# Shaping a minibinder against lactoylglutathione lyase

A tryptophan projects from a helix of lactoylglutathione lyase, beside two phenylalanines and a spread of charged residues. This is the site facing our 66-residue, two-helix binder. All structures and outcomes here are computed, and none has been tested by experiment.

Target sequence: MSETQGYVFNHTMLRIKDPEASNKFYQDVLGMSLVRKLDFEEWKFSLYFLAYLEEGEKVPSEEKANAAYTFGRQSVLELTHNWGTEKEDGAVYHDGNSDPRGFGHICVSVPDIKKACERFEKLGVEFQKKLGEGGMKNIAFIKDPDNYWIEIVQKDLM

Starting binder: SLEELLSAIAKALNAMQDELVKQIAEAKARVKAGINVEENKRRIKELRRQLRRVQYSREDIARAYV

Predicted structure:
């Protein structure tokens, strides 16, 4: 047994300009579910916690149980919204893929990458790299509303 | 108390943001109207920098204490 037994990679946080656009993208386009929302009205910011749910998976509604669930599972995305950024012109946050480079991307694994990318094109999703382009022909990169990169993969084609 | 101090800080930061948003809107209106365009573009850039400092300070303090 290792000293890190029970450790979980719980979440990644992205700051978002416009919660309406981002929640629509991650919930409608990528099919994630909102599992926790925190509003800090006095401090003028909100946190959205999103995850993929298995069929029949329950998200507790009681505060303590919900917090334990949200911070106890794998693969949560946290979106942080500073109120008012949605009313600004242009980009608000750096995506890490221009100079200077930093955080690169998150990744979503899909069962059928051809079908997923065809669906993304129909929905008007912006691509950084389309399927079949460049040297890594079996992956794609799409962009969220803040231009953060999302790698799309199919595990049996890697 | 720490709670009272934090509440006063939050109120001050929120008031600063409201004023900065107002001044940005006024400067944008002048640019659209063709009034002192280059001066007002520089003012918008500076006001946005100040707005970012307010927003980041609010987030940092809240995450540290709230």
């Amino acid at each position: 047994m290792s000293e890190t037994q029970g450790y979980v990679f719980n979440h990644t946080m992205l700051r978002i300009k416009d919660p309406e656009a981002s929640n629509k993208f991650y919930q409608d386009v990528l099919g994630m579910s909102l599992v926790r929302k925190l509003d800090f009205e006095e401090w003028k910011f909100s946190l959205y916690f999103l995850a993929y749910l298995e069929e029949g998976e329950k998200v507790p509604s009681e505060e303590k149980a919900n917090a334990a669930y949200t911070f106890g599972r794998q693969s949560v995305l946290e979106l942080t919204h500073n109120w008012g950024t949605e009313k600004e012109d242009g980009a608000v946050y750096h995506d890490g893929n221009s100079d200077p480079r930093g955080f690169g991307h998150i990744c979503v694994s899909v069962p059928d990458i051809k079908k997923a990318c065809e669906r993304f094109e129909k929905l008007g999703v912006e691509f950084q790299k389309k399927l079949g382009e460049g040297g890594m022909k079996n992956i794609a990169f799409i962009k969220d509303p803040d231009n953060y990169w999302i790698e799309i993969v199919q595990k049996d084609l890697m | 108390s720490l709670e009272e101090l934090l509440s006063a800080i939050a109120k001050a930061l929120n008031a600063m943001q409201d004023e900065l948003v107002k001044q940005i809107a006024e400067a944008k209106a002048r640019v659209k109207a063709g009034i002192n365009v280059e001066e007002n573009k520089r003012r918008i850039k500076e006001l946005r920098r100040q707005l970012r400092r307010v927003q980041y300070s609010r987030e940092d303090i809240a995450r540290a204490y709230v």

Each round makes replacements in the template, meaning the best design so far, and is judged against it.

## Round 1: R58W + V66L

Binder R58, on helix 2, hydrogen-bonds to the backbone of target W43 and packs against W43 and K44. V66, at the binder's tip, touches target F40 and W43. Where is this variant predicted to land relative to the template?

Below it, and no reliable binding pose emerges. Losing arginine's hydrogen bond may matter, but either replacement could be responsible.

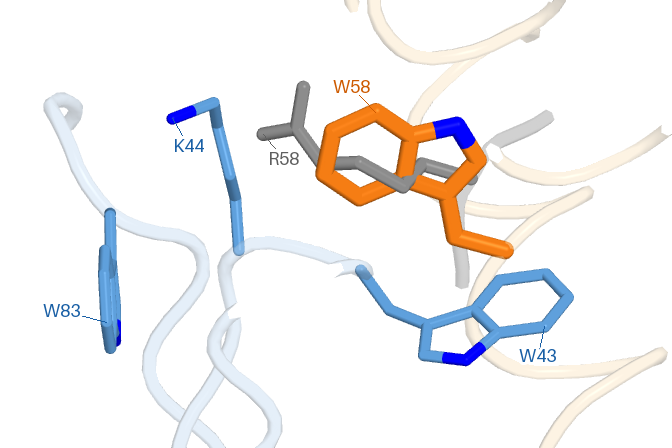
R58W near target W43, K44 and W83, with the old side chain gray, the new one orange and target residues blue. Here and below, any dashes link polar atoms that lie close in one sampled model; the description keeps to bonds found in a majority of the models.

## Round 2: Q55N + I61M

On helix 2, Q55 grazes target N82, W83, T85 and E88, while I61 rests on W43. What is the predicted consequence for binding?

Essentially none, so the template stays. N55 packs against N82 and M61 keeps the W43 contact, although binder R52 loses its salt bridge to target E88. Both replacements preserve the side chain's general character, which may explain the tolerance.

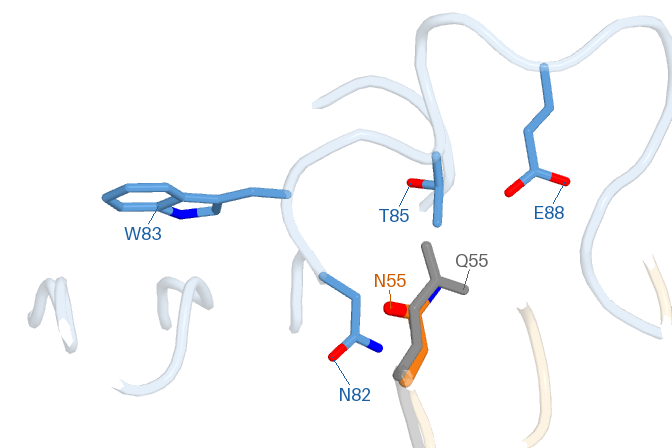
Q55N beside target N82, W83, T85 and E88.

## Round 3: N14S

N14, on helix 1, hydrogen-bonds to the backbone of target E42 and leans on K44. What binding outcome is expected?

Probably unchanged binding, and N14 is retained. The shorter serine hardly reaches either residue, suggesting that these contacts contribute little.

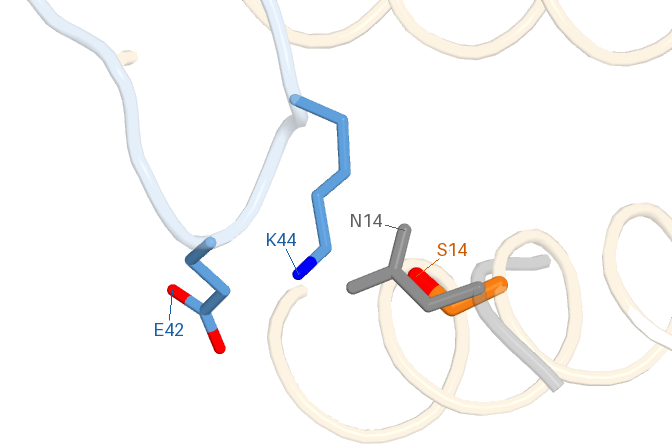
N14S next to target E42 and K44.

## Round 4: E59K

E59, on helix 2, forms a salt bridge with target R15. Is the variant predicted to be less sticky?

Yes, less sticky, and the model cannot place it with confidence. Reversing the charge probably turns attraction to R15 into repulsion.

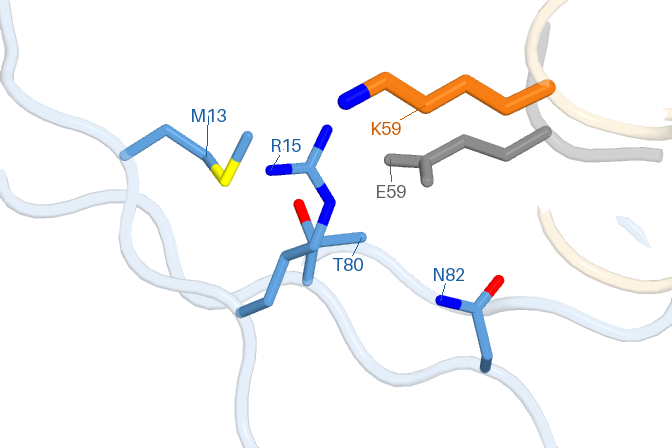
E59K laid onto the template's pose, with target M13, R15, T80 and N82.

## Round 5: Q17E + A62F

Q17, on helix 1, hydrogen-bonds to the backbone of target W83. A62, on helix 2, sits against target W43 and F45. Would this be a step backward in predicted binding?

No, more like standing still, and neither replacement is kept. E17 only brushes target K44 and W83. F62 extends its packing to F40, which binder V66 stops touching, and binder E59 gains a hydrogen bond to target N82. Gains and losses may cancel.

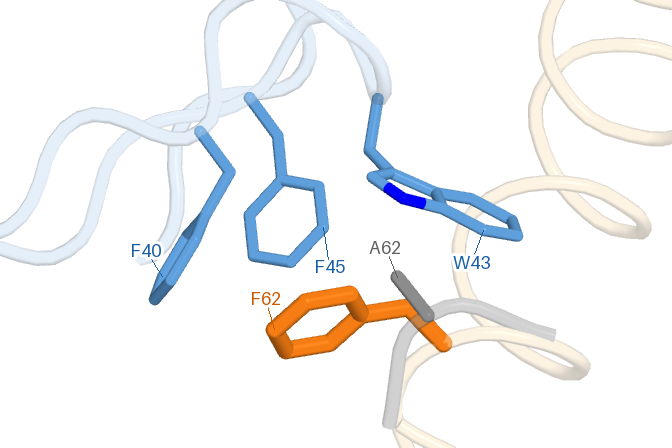
A62F among target F40, W43 and F45.

## Round 6: R58Y + A62L

Binder R58 holds the backbone of target W43 and lies against W43 and K44, while A62 touches W43 and F45. Is this pair a predicted upgrade?

No, it is a large downgrade, with no dependable pose. Tyrosine may be unable to reproduce arginine's backbone bond, though leucine's share of the damage is unknown.

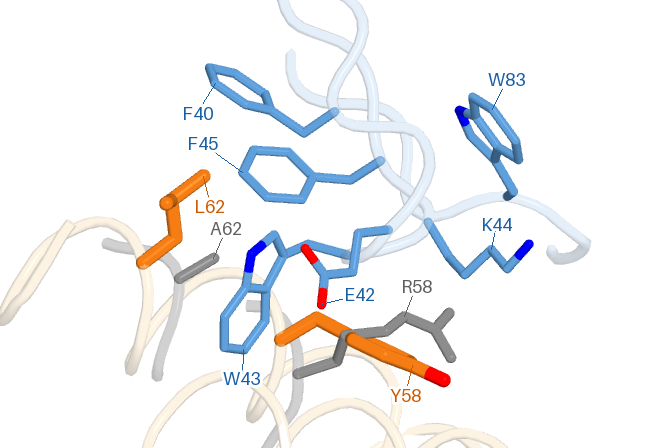
R58Y + A62L with target F40, E42, W43, K44, F45 and W83.

## Round 7: A62V

Binder A62 offers just a methyl group to target W43 and F45. Where is the valine variant predicted to land?

Above the template, which it now replaces. V62 touches all three aromatics, F40, W43 and F45, taking over the F40 contact from binder V66. Binder Y56 now packs on target R15, and E59 bonds to N82. Binder R63, however, loses its links to target E78 and T80 and sits near the like-charged R15.

Phenylalanine reached the same aromatics without a net gain, albeit alongside Q17E, so valine's compact shape may be what suits this spot.

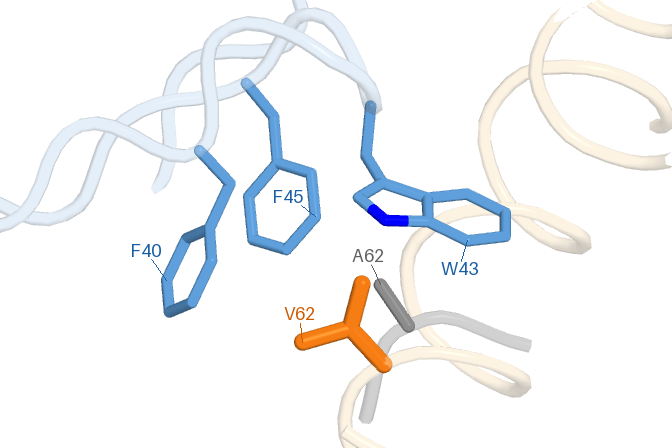
A62V facing target F40, W43 and F45.

## Round 8: E3K + Y56F

E3, on helix 1, has no lasting contact with the target. Y56, on helix 2, packs against target R15 and Y93. What effect on binding is predicted?

It becomes stronger, and both replacements enter the template. K3 makes no regular contact either, and F56 keeps tyrosine's partners, so the hydroxyl seems dispensable. The contacts do not explain the gain or show which replacement supplies it.

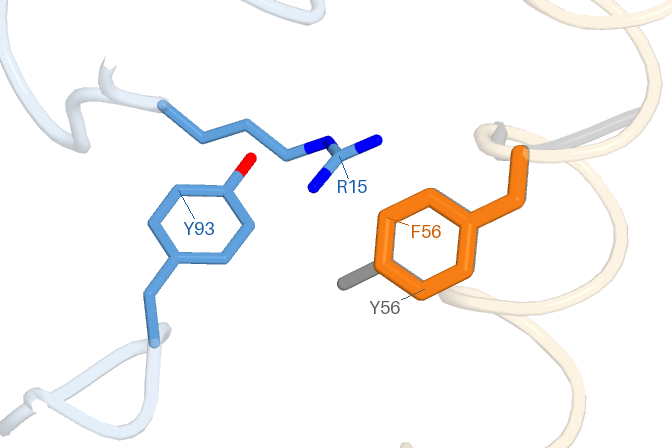
Y56F against target R15 and Y93.

## Round 9: K32A

K32, on helix 1, makes no persistent contact with the target. What should we expect for binding?

Probably no change, and the template stands. A32 is also out of reach, which likely explains the result. Binder I9 picks up a contact with target W43, to no evident benefit.

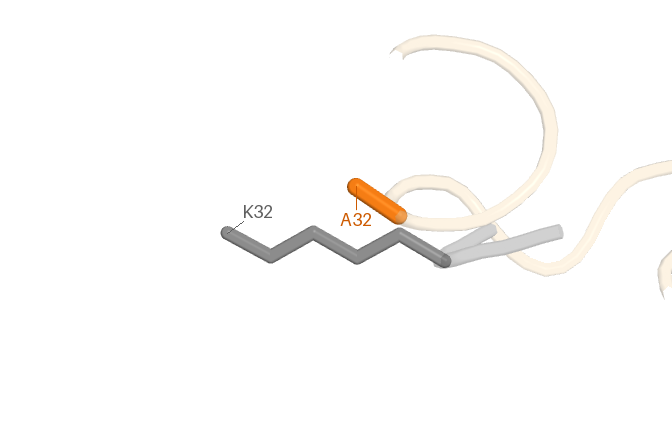
K32A, with no target residue close enough to draw.

## Round 10: A10N + E59I

A10, on helix 1, nestles against target E42 and W43. Binder E59 pairs with target R15 and hydrogen-bonds to N82. Does the binder become less sticky in the model?

Yes, much less. N10 bonds to the E42 backbone and touches W43, while I59 packs on target F45 but makes neither of glutamate's polar links. Binder S7, N14 and Q17 all lose their hydrogen bonds to the target. A displaced helix 1 and the missing salt bridge could both contribute.

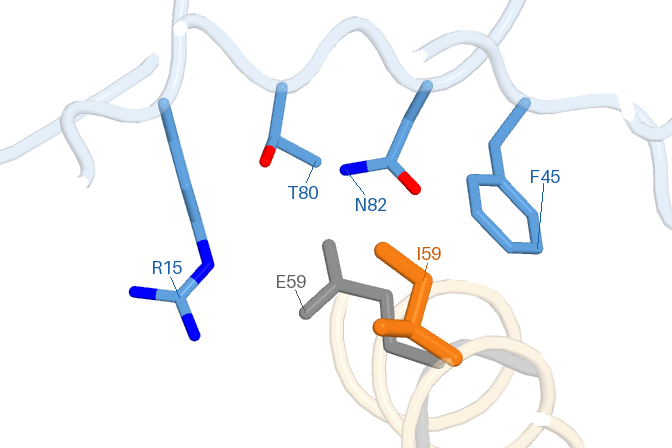
E59I near target R15, F45, T80 and N82.

## Round 11: A10L + R58W

Binder A10 and R58 both touch target W43, with A10 also meeting E42, and R58 meeting K44 and bonding to the W43 backbone. Would predicted binding take a step backward?

Yes, a long one, and no convincing pose is found. Two bulkier side chains may crowd W43, but their effects cannot be separated here.

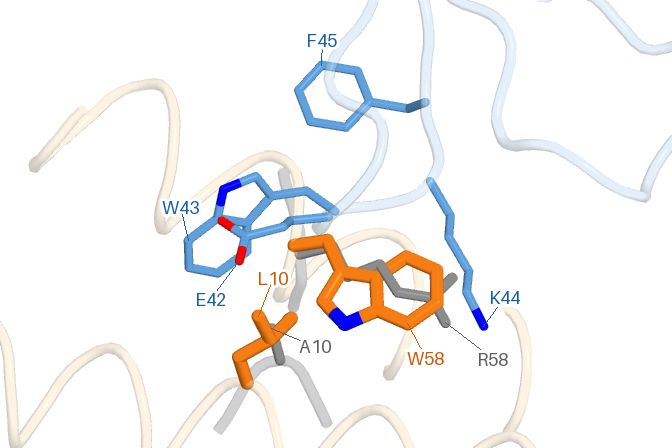
A10L + R58W around target E42, W43, K44 and F45.

## Round 12: Q17A + V66I

Binder Q17 hydrogen-bonds to the backbone of target W83, and V66 rests on W43. Does the model see an upgrade?

Yes, a large one, and this becomes the template. A17 has no stable target contact, while I66 stays on W43. Binder E59 adds packing against target F45, and L6 eases off W43. Isoleucine may cover the tryptophan better, or removing glutamine may let the helices settle. Neither replacement can take the credit alone, but the bond to W83 appears expendable.

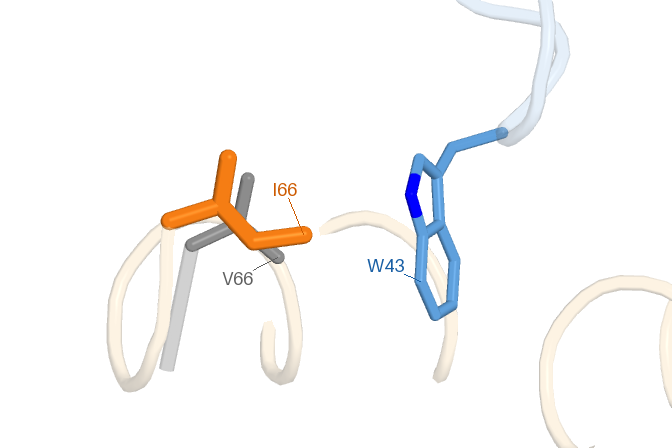
V66I beside target W43.

## Round 13: R58K + I66R

Binder R58 bonds to the backbone of target W43 and packs on W43 and K44, while I66 supplies a nonpolar contact to W43. Where does the prediction place this variant?

Far below the template, without a trustworthy pose. Lysine keeps the charge but lacks arginine's flat, hydrogen-bonding head, and R66 brings charge to an aromatic patch. Either could disrupt binding.

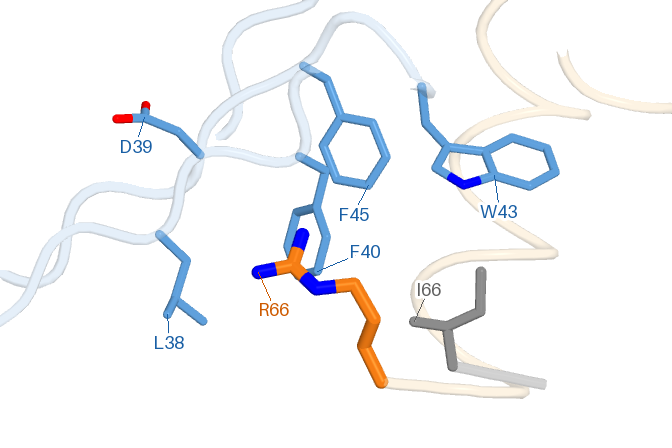
I66R laid onto the template's pose, with target L38, D39, F40, W43 and F45.

## Round 14: R58W

Binder R58, with its backbone bond to target W43 and its packing on W43 and K44, is now changed by itself. What is the computed consequence for binding?

It becomes much weaker, and the pose is again uncertain. This replacement alone is enough to do the harm. Since the tyrosine and lysine variants also lost their poses, position 58 probably needs arginine's combination of reach and hydrogen-bond geometry.

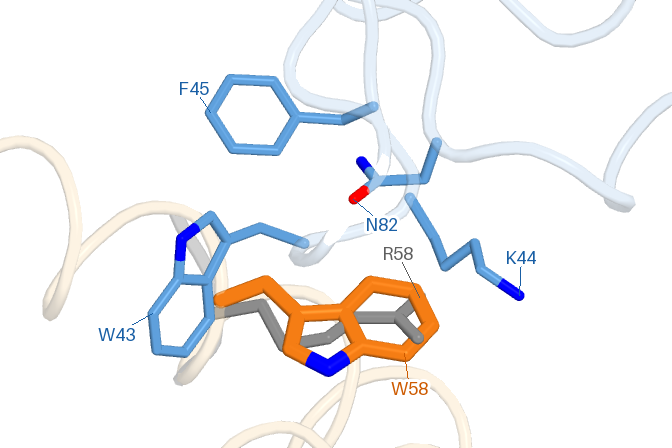
R58W near target W43, K44, F45 and N82.

## Round 15: E59A

Binder E59 forms a salt bridge with target R15, bonds to N82 and packs on F45. What outcome is expected?

Probably diminished binding. A59 keeps only the F45 contact, and a regained hydrogen bond from binder R63 to target T80 does not compensate. Together with the lysine and isoleucine variants, this suggests that the carboxylate itself matters.

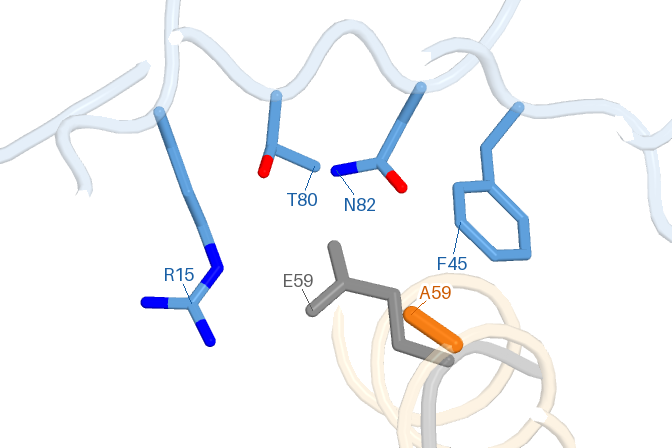
E59A with target R15, F45, T80 and N82.

## Round 16: L6I + R48W

L6, on helix 1, only skims target W43. R48, on helix 2, forms a salt bridge with target E88 and hydrogen-bonds to the backbones of D89 and A91. Is the variant predicted to be less sticky?

Yes, so it is set aside. I6 packs on W43, and binder R63 bonds to target T80 and moves clear of R15, but W48 scarcely touches E88. Losing arginine's hold on this acidic loop probably outweighs the gains.

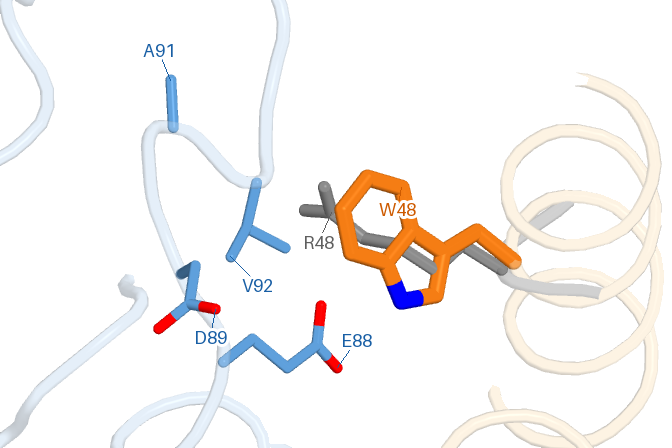
R48W by target E88, D89, A91 and V92.

## Round 17: A10I + R48M

Binder A10 lies against target E42 and W43, and R48 ties into the loop at E88, D89 and A91. Would this be a predicted step backward?

Yes, modelled binding worsens. I10 keeps alanine's partners, but binder S7 loses its bond to E42. M48 rests on E88 with no salt bridge or backbone bonds, and binder R52 lets go of target V92. The lost polar links are a plausible cause, though bulk at position 10 may also count.

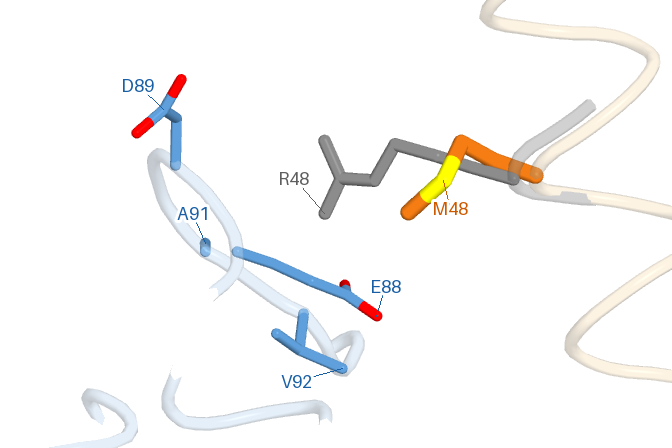
R48M by target E88, D89, A91 and V92.

## What this target wants

The best design comes from round 12 and carries E3K + Q17A + Y56F + A62V + V66I. It is predicted to bind far better than the starting design, with a confidently modelled interface.

Final binder: SLKELLSAIAKALNAMADELVKQIAEAKARVKAGINVEENKRRIKELRRQLRRVQFSREDIVRAYI

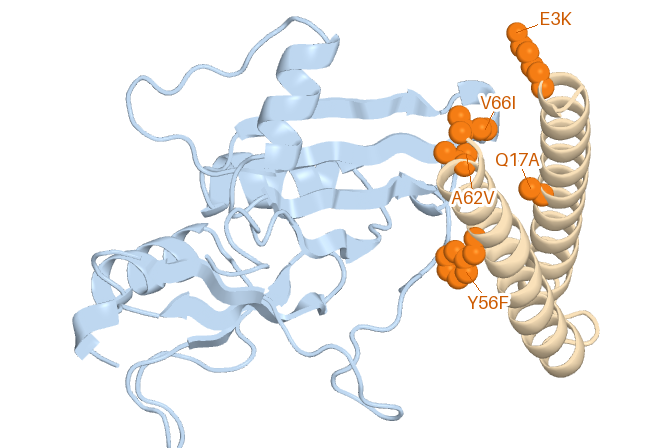
The final complex, with the target pale blue, the binder pale orange and the side chains that differ from the start as orange spheres.

The predictions favor compact nonpolar side chains around target W43: A10, I61, V62 and I66, with V62 also reaching F40 and F45. Valine at 62 is the one gain traced to a single replacement. A phenylalanine at 56 sits well against target R15 and Y93.

They also favor keeping specific polar anchors. Arginine at 58 holds the W43 backbone, and glutamate at 59 engages target R15 and N82. Arginine at 48 grips the target's E88 loop, supported by binder R52 and K28, although R48 was only replaced alongside other changes.

Binder positions 14 and 32 tolerate smaller residues, and 17 needs no hydrogen bond. The predictions argue against replacing R58, removing or reversing the charge at 59 and, less conclusively, making 48 nonpolar, enlarging 10 or putting a charge at 66.